# Reading a nanobody interface with a secreted Saccharothrix protein

The target is a secreted protein from Saccharothrix, or possibly one domain of it: MPPVDAECYVCSSASGERLHLWLKALPGGGVWAWLAESALPAVEFTREESDRLLTLWADLRRMLHAGESSDQLRCVVVTEVDSRQRTVLVYGLQEGFITYWRVGEPRDPVLLDLNAMDELIEAWTDVRT

The starting binder is a 126-residue nanobody (VHH): QVQLVESGGGLVQAGDSLRLSCAASGRTSDDRITAWFRQAPGKEREFVAAILFSAGETYYADSVRGRFTISKDNAKNTVNLRMNSLKSEDTAIYYCAAVRLTFLITVNNPSDYDYWGQGTQVTVSS

Co-folded model of the target and the binder:
Amino acid sequence: MPPVDAECYVCSSASGERLHLWLKALPGGGVWAWLAESALPAVEFTREESDRLLTLWADLRRMLHAGESSDQLRCVVVTEVDSRQRTVLVYGLQEGFITYWRVGEPRDPVLLDLNAMDELIEAWTDVRT
Amino acid sequence: QVQLVESGGGLVQAGDSLRLSCAASGRTSDDRITAWFRQAPGKEREFVAAILFSAGETYYADSVRGRFTISKDNAKNTVNLRMNSLKSEDTAIYYCAAVRLTFLITVNNPSDYDYWGQGTQVTVSS
Repeated sequence: MPPVDAECYVCSSASGERLHLWLKALPGGGVWAWLAESALPAVEFTREESDRLLTLWADLRRMLHAGESSDQLRCVVVTEVDSRQRTVLVYGLQEGFITYWRVGEPRDPVLLDLNAMDELIEAWTDVRT
Repeated sequence: QVQLVESGGGLVQAGDSLRLSCAASGRTSDDRITAWFRQAPGKEREFVAAILFSAGETYYADSVRGRFTISKDNAKNTVNLRMNSLKSEDTAIYYCAAVRLTFLITVNNPSDYDYWGQGTQVTVSS
């Protein structure tokens, strides 16, 4: 069950599964994030981590808009809620899509085209405001 | 603060297998990525494989996928590279590298790694 005060962003996986990313503001400007289809717990970002994530997303968006692809894999290290264990989101850039997946789950990445990436950035930014 | 020492290199024939080992000492933690890079004469240092130590998640260059296996041994604080079906193109100095997890790491970029071993030569004769 998503928290009552969370906002939902809908996206797709590489296999075509519809995904529900729930976002919630945290005190001090952080963000709580939970992918409802995941068996793994929600993660949280501090204000600084959220700022750095938005910078990464802006860079990936710029490259995607330019039609670029890359074999680079970027590991974003975040904290699981409750357990406080470190976990990793892996970002990639394919022709036409930004991808990411969470370590510890079957690899079926979230797929973000340019519109989906813009909507995610907006949703994330709105939650923080 | 961290020292890395590679071992296991040598001269082998094409089709052979070889096992490299990277022993870490000093102030280490599970909160790290350990990778193998290689450098052939006249070429840039090239990503081979990496392991996220805490989760055991592995990453491979396309040129080695299916032939090489990276693994860890927590008891010995080592990371191993098993290289099967070796080709002459695999001839290189193999380097172990490591970095403590920070918010963002590009796994296949050598500039993101803080600690490096001295390298071990692998030569594959045809």

Residues are numbered sequentially along each chain, not by an antibody scheme. All structures and binding outcomes here come from computation, and none has been measured.

The site combines a helical patch (target Phe45 on a neighbouring strand, with Glu49, Arg52, Leu53 and Leu56), a strand from Leu73 to Val78, and a surface that includes Arg86, Val88, Val90, Trp101 and Val103. The binder's CDR3 runs along the strand, with Phe103, Ile105 and Val107 making backbone hydrogen bonds to target Val77, Cys75 and Leu73. In CDR2, Leu52 and Glu57 lie against target Val103, while CDR1 Asp31 forms a salt bridge with target Arg86.

Each variant is compared with the parent sequence, meaning the best design up to that point.

## 1. p.Val107Phe

The p.Val107Phe variant's engagement with the target likely fades sharply. In CDR3, Val107 packs on target Cys75 and bonds to the Leu73 backbone. Phenylalanine keeps both contacts and adds packing on target Leu73 and Val90, so the contacts alone do not explain the loss. The ring may be too bulky for this spot, and the parent keeps valine.

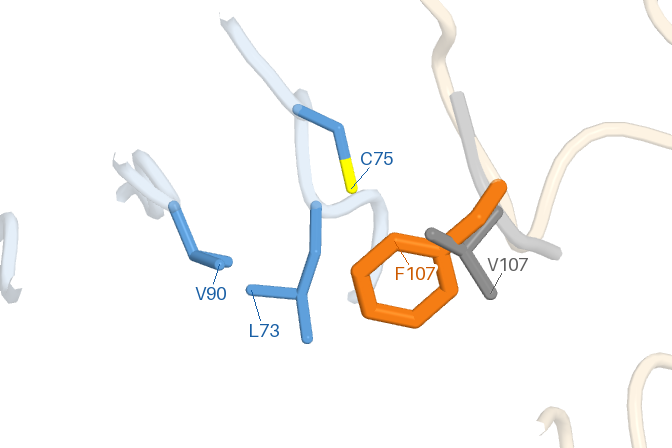
The p.Val107Phe mutation beside target Leu73, Cys75 and Val90, with the old side chain gray, the new one orange and target residues blue. Each close-up shows one of several predicted models, with close polar atoms joined by dashes; a bond that most other predictions lack is treated as absent in the text.

## 2. p.Glu57Asn

Applied to this binder, p.Glu57Asn yields a looser predicted binder. Both side chains pack on target Val103 from CDR2. Asparagine is shorter and uncharged, which may matter, but no lost contact accounts for the result. Glu57 stays.

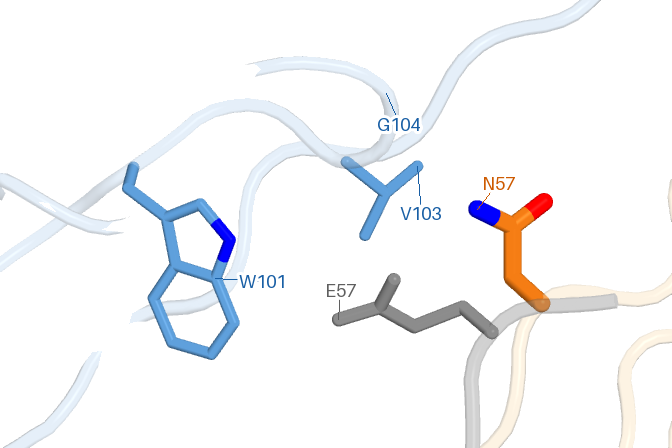
The p.Glu57Asn mutation with target Trp101, Val103 and Gly104.

## 3. p.Tyr59Asp + p.Thr102Val

Predicted binding under p.Tyr59Asp + p.Thr102Val is severely impaired. In the parent, CDR2 Tyr59 only grazes target Leu73, Cys75, Val90 and Val103, and CDR3 Thr102 lies at the fringe of target Val77 and Arg86. The variant cannot be placed reliably on the target, so its contacts are unknown. A carboxylate beside that nonpolar surface could be costly, but either mutation may be responsible. Neither is kept.

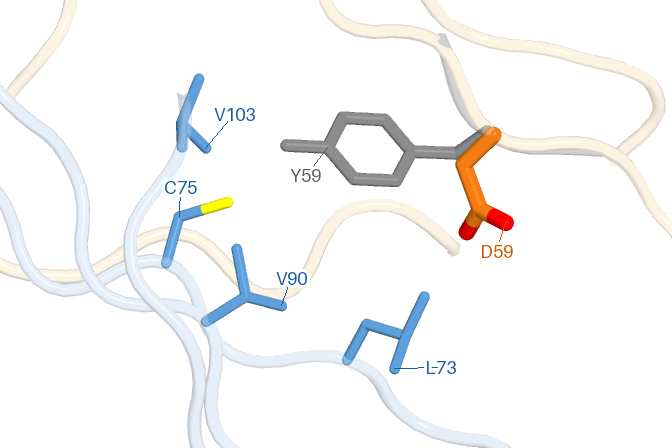
The p.Tyr59Asp mutation, overlaid on the parent's pose, with target Leu73, Cys75, Val90 and Val103.

## 4. p.Thr34Asn + p.Ala55Trp

With p.Thr34Asn + p.Ala55Trp, engagement with the target likely intensifies. CDR1 position 34 makes no consistent target contact before or after. In CDR2, Ala55 hardly reaches target Val103, whereas tryptophan packs on both Val88 and Val103. Binder Glu57 also gains a hydrogen bond to target Trp101. Covering the valines with a broad ring is a plausible source of the gain, although the mutations are not tested separately. Both enter the parent sequence.

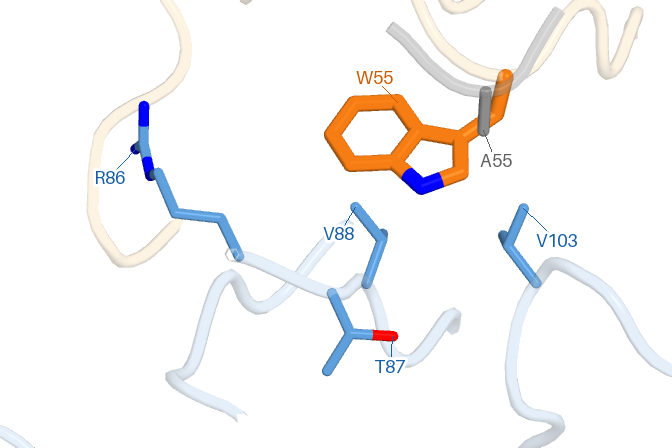
The p.Ala55Trp mutation with target Arg86, Thr87, Val88 and Val103.

## 5. p.Asn108Gln

The p.Asn108Gln mutation is predicted to yield a tighter binder. Either amide at this CDR3 position hydrogen-bonds to the backbone of target Asp71 and Leu73 and packs on Gln72. Elsewhere, binder Thr106 loses its hydrogen bond and packing with target Arg74, and binder Val107 loses its packing on target Cys75. These changes do not explain the gain, though the longer side chain may reach its partners more comfortably. Gln108 is carried forward.

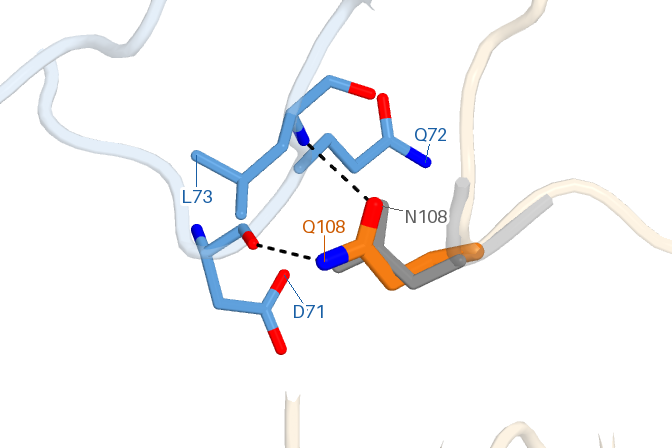
The p.Asn108Gln mutation with target Asp71, Gln72 and Leu73.

## 6. p.Leu52Phe

Modelled binding under p.Leu52Phe is impaired. CDR2 Leu52 packs on target Val88 and Val103, and phenylalanine extends this to Cys75. Binder Glu57 gains a hydrogen bond to the target Gly104 backbone, while binder Asp31 stops packing on target Arg86. The larger ring may displace its neighbours more than its extra contact is worth. Leu52 remains.

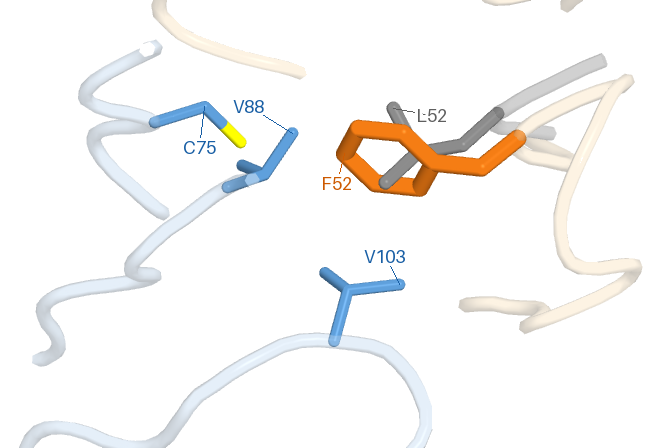
The p.Leu52Phe mutation with target Cys75, Val88 and Val103.

## 7. p.Tyr59Arg

The p.Tyr59Arg variant's hold on the target likely weakens greatly. In the current parent, Tyr59 packs on target Leu73. Arginine does too, and reaches target Trp101, but it brings a positive charge close to target Arg107. Binder Glu57 loses its hydrogen bond to Trp101, and binder Asp62 ends up near the similarly charged target Asp71. Repulsion probably contributes, and together with variant 3 this suggests that neither charge suits the position. Tyrosine is retained.

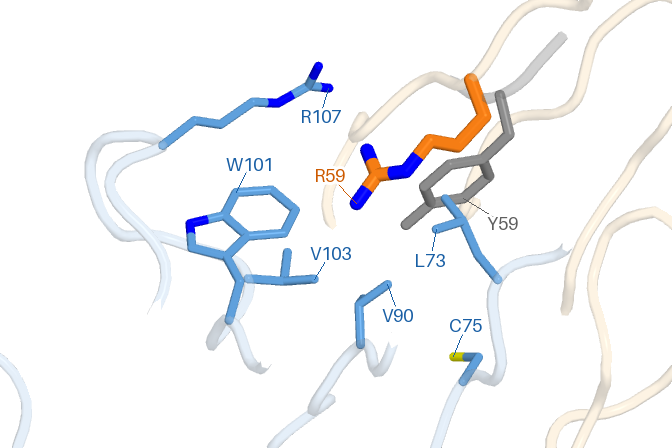
The p.Tyr59Arg mutation with target Leu73, Cys75, Val90, Trp101, Val103 and Arg107.

## 8. p.Leu52Trp + p.Phe103Tyr

Together, p.Leu52Trp + p.Phe103Tyr yield a binder expected to be looser. Tryptophan at 52 keeps target Val103 but trades Val88 for Cys75 and Val90. Binder Phe103 nestles among target Phe45, Glu49, Arg52, Leu53 and Val76. Tyrosine keeps the backbone bond to target Val77 and adds a hydrogen bond to the Leu53 backbone, but no longer packs on Phe45 or Leu53.

The effects spread. Binder Glu57 loses the salt bridge it has in the parent with target Arg107, and instead contacts target Gly104 and Pro106. Binder Leu101 leaves target Val77, and binder Thr106 replaces Leu104 against target Arg74. Both larger side chains may disturb the fit, but their shares cannot be separated. The parent is unchanged.

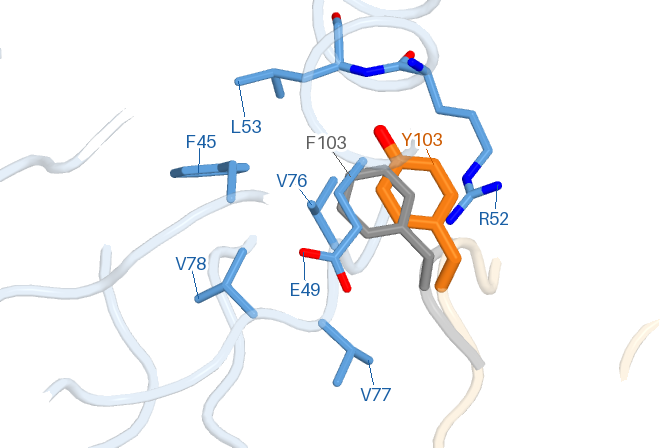
The p.Phe103Tyr mutation with target Phe45, Glu49, Arg52, Leu53, Val76, Val77 and Val78.

## 9. p.Glu57Val

Binding under p.Glu57Val is predicted to be heavily impaired. Glu57 here hydrogen-bonds to target Trp101, packs on Val103 and pairs with Arg107. Valine only packs on Trp101. A short hydrocarbon side chain can neither accept a hydrogen bond nor balance a positive charge, which likely explains the drop. The mutation is discarded.

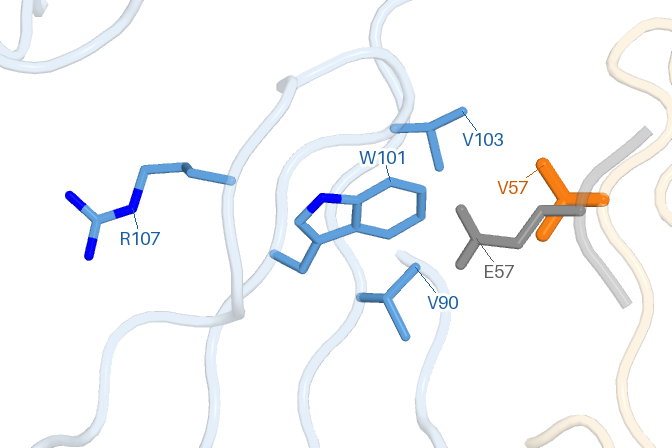
The p.Glu57Val mutation with target Val90, Trp101, Val103 and Arg107.

## 10. p.Ile105Tyr

The p.Ile105Tyr variant's engagement with the target likely remains steady. This CDR3 position bonds to target Cys75 through its backbone, which tyrosine does equally well. Around target Arg86, backbone-mediated hydrogen bonds appear with binder Trp55 and Thr102, while the one with Leu101 and the salt bridge with Asp31 disappear. Binder Phe103 also loses contact with target Phe45. These shifts seem to balance out, and Ile105 stays.

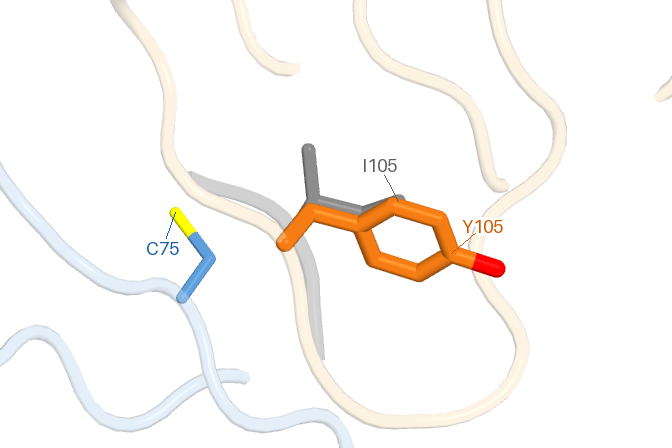
The p.Ile105Tyr mutation with target Cys75.

## 11. p.Thr106Pro

Introducing p.Thr106Pro yields a much looser binder in the model. Thr106 packs on target Gln72, whereas proline only brushes target Leu73 and Arg74. Binder Leu101 also loses its backbone hydrogen bond to target Arg86. Proline restricts the backbone and lacks an amide hydrogen, so it probably fits poorly in the stretch of CDR3 that pairs with the target strand. Threonine is kept.

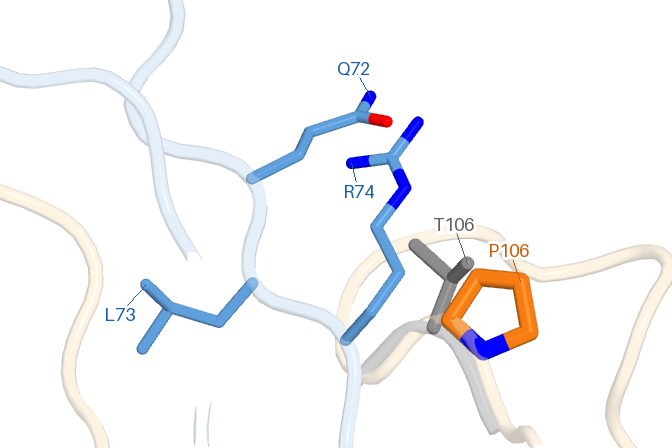
The p.Thr106Pro mutation with target Gln72, Leu73 and Arg74.

## 12. p.Glu57Leu

Computed binding under p.Glu57Leu is strongly impaired. Leucine packs on target Trp101 and Val103, and binder Phe103 picks up target Val78, but the hydrogen bond to Trp101 and the salt bridge to target Arg107 are gone. Asparagine, valine and leucine all fall short of glutamate, suggesting that this position benefits from a negative charge with enough reach. Glu57 remains in the parent.

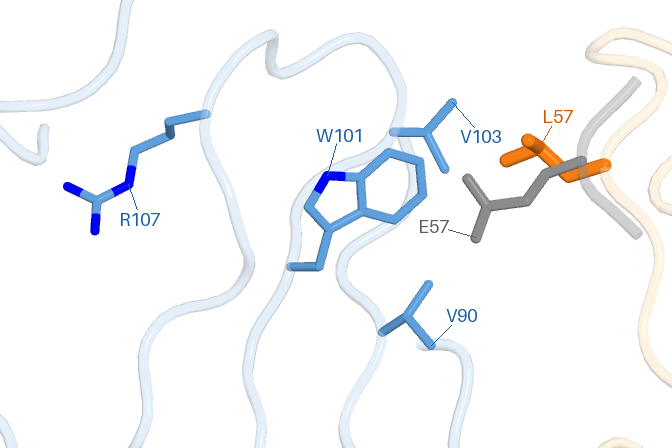
The p.Glu57Leu mutation with target Val90, Trp101, Val103 and Arg107.

## 13. p.Phe103Leu

With p.Phe103Leu, engagement with the target likely fades. Leucine keeps the backbone bond to target Val77 and packs on Glu48, Glu49 and Arg52, but gives up the nonpolar Phe45, Leu53 and Val76. Binder Thr106 regains target Arg74, while binder Glu57 loses its salt bridge. Like tyrosine earlier, leucine misses Phe45 and Leu53, so phenylalanine appears the closer match to this pocket and is retained.

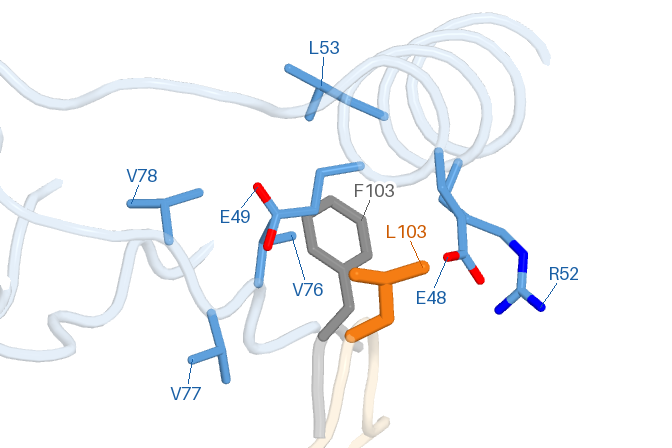
The p.Phe103Leu mutation with target Glu48, Glu49, Arg52, Leu53, Val76, Val77 and Val78.

## 14. p.Gln108Met

Applied to the parent, p.Gln108Met yields a looser predicted binder. Methionine packs on target Asp71, Gln72 and Leu73, and binder Thr106 gains packing on target Arg74. However, methionine has no side-chain amide, and the hydrogen bonds to the Asp71 and Leu73 backbone vanish. Similar length is apparently not enough, and Gln108 stays.

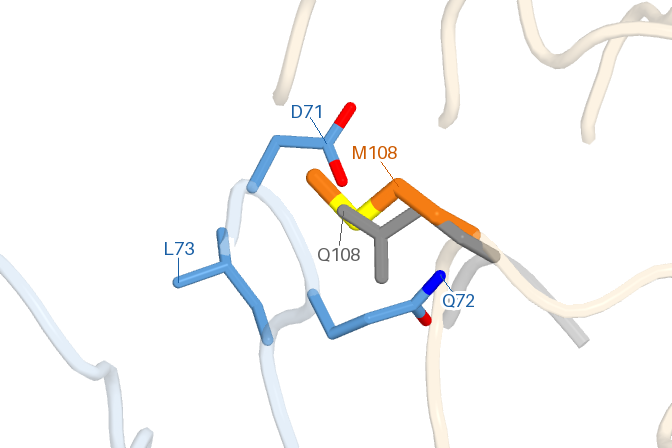
The p.Gln108Met mutation with target Asp71, Gln72 and Leu73.

## 15. p.Asp31Asn + p.Arg100Glu

Predicted binding under p.Asp31Asn + p.Arg100Glu is preserved. CDR1 Asp31 packs on target Arg86 and forms a salt bridge with it, whereas asparagine scarcely reaches it. CDR3 Arg100 places a positive charge near the same arginine, and glutamate removes that repulsion without making a lasting contact. The changes may cancel, or both may matter little. Neither is carried forward.

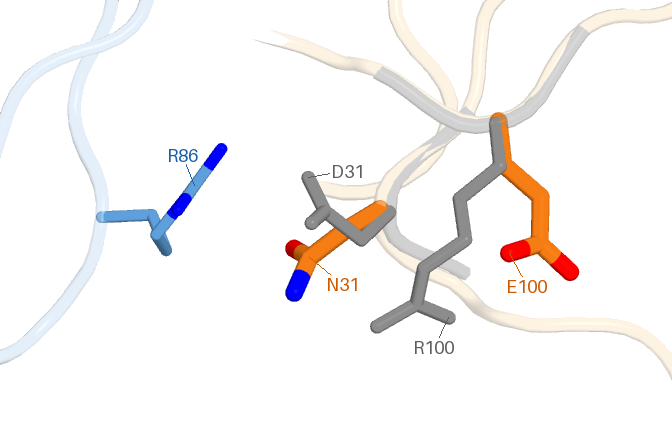
The p.Asp31Asn + p.Arg100Glu mutations with target Arg86.

## 16. p.Ile33Leu

The p.Ile33Leu variant's engagement with the target likely intensifies. CDR1 Ile33 only skims target Cys75, and leucine has no consistent target contact. Binder Tyr59, however, now packs on target Val90. The benefit may be indirect, with leucine letting nearby side chains settle more favorably. Leu33 joins the parent sequence.

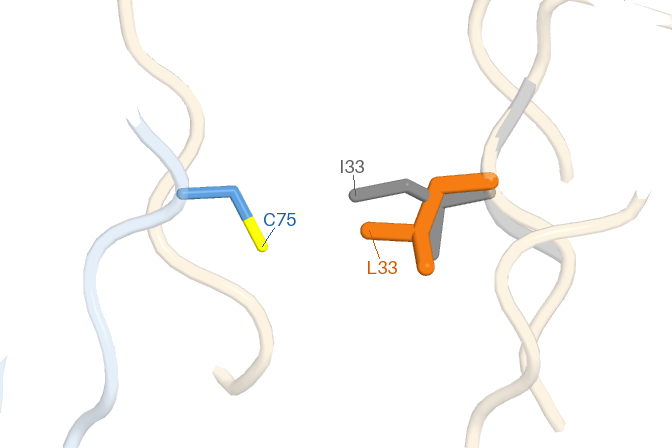
The p.Ile33Leu mutation with target Cys75.

## The resulting design

The best design overall is variant 16: QVQLVESGGGLVQAGDSLRLSCAASGRTSDDRLNAWFRQAPGKEREFVAAILFSWGETYYADSVRGRFTISKDNAKNTVNLRMNSLKSEDTAIYYCAAVRLTFLITVQNPSDYDYWGQGTQVTVSS

It carries p.Ile33Leu + p.Thr34Asn + p.Ala55Trp + p.Asn108Gln. It is predicted to bind far better than the starting nanobody, with a confidently modelled interface in which binder Trp55 covers target Arg86, Thr87, Val88 and Val103.

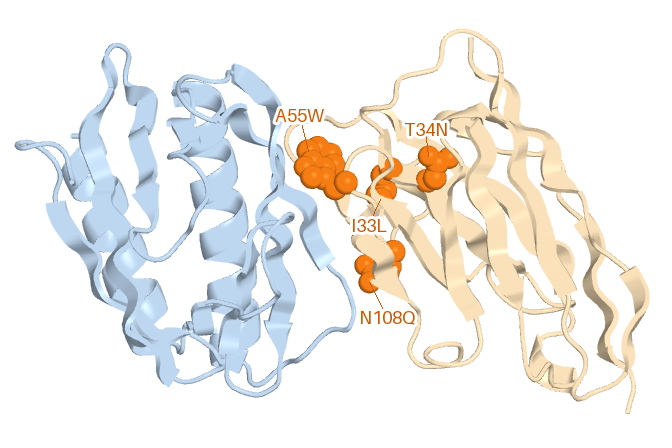
The final complex, with the target pale blue, the binder pale orange and side chains that differ from the start shown as orange spheres.

## What this target wants from a binder

The predictions favor a CDR3 that pairs with the target strand through the backbones of binder positions 103, 105 and 107. They prefer phenylalanine at 103 for the pocket around target Phe45 and Leu53, compact valine at 107, and an amide at 108, with glutamine ahead of asparagine. Position 105 accepts either isoleucine or tyrosine.

In CDR2, they favor leucine at 52 and tyrosine at 59 against the target's nonpolar strand surface, and glutamate at 57 to meet target Trp101 and Arg107. Tryptophan at 55 appears useful, though it is only tested alongside Asn34. Leucine at 33 seems to help indirectly, while the salt bridge from binder Asp31 can be lost without net predicted cost when other contacts change too.

The predictions argue against aromatic rings at binder positions 52 and 107, proline at 106, a charge at 59, and nonpolar replacements at 57 or 108. Added packing often accompanies weaker predicted binding here, so the binder they favor fits the space available and keeps its well-placed polar contacts.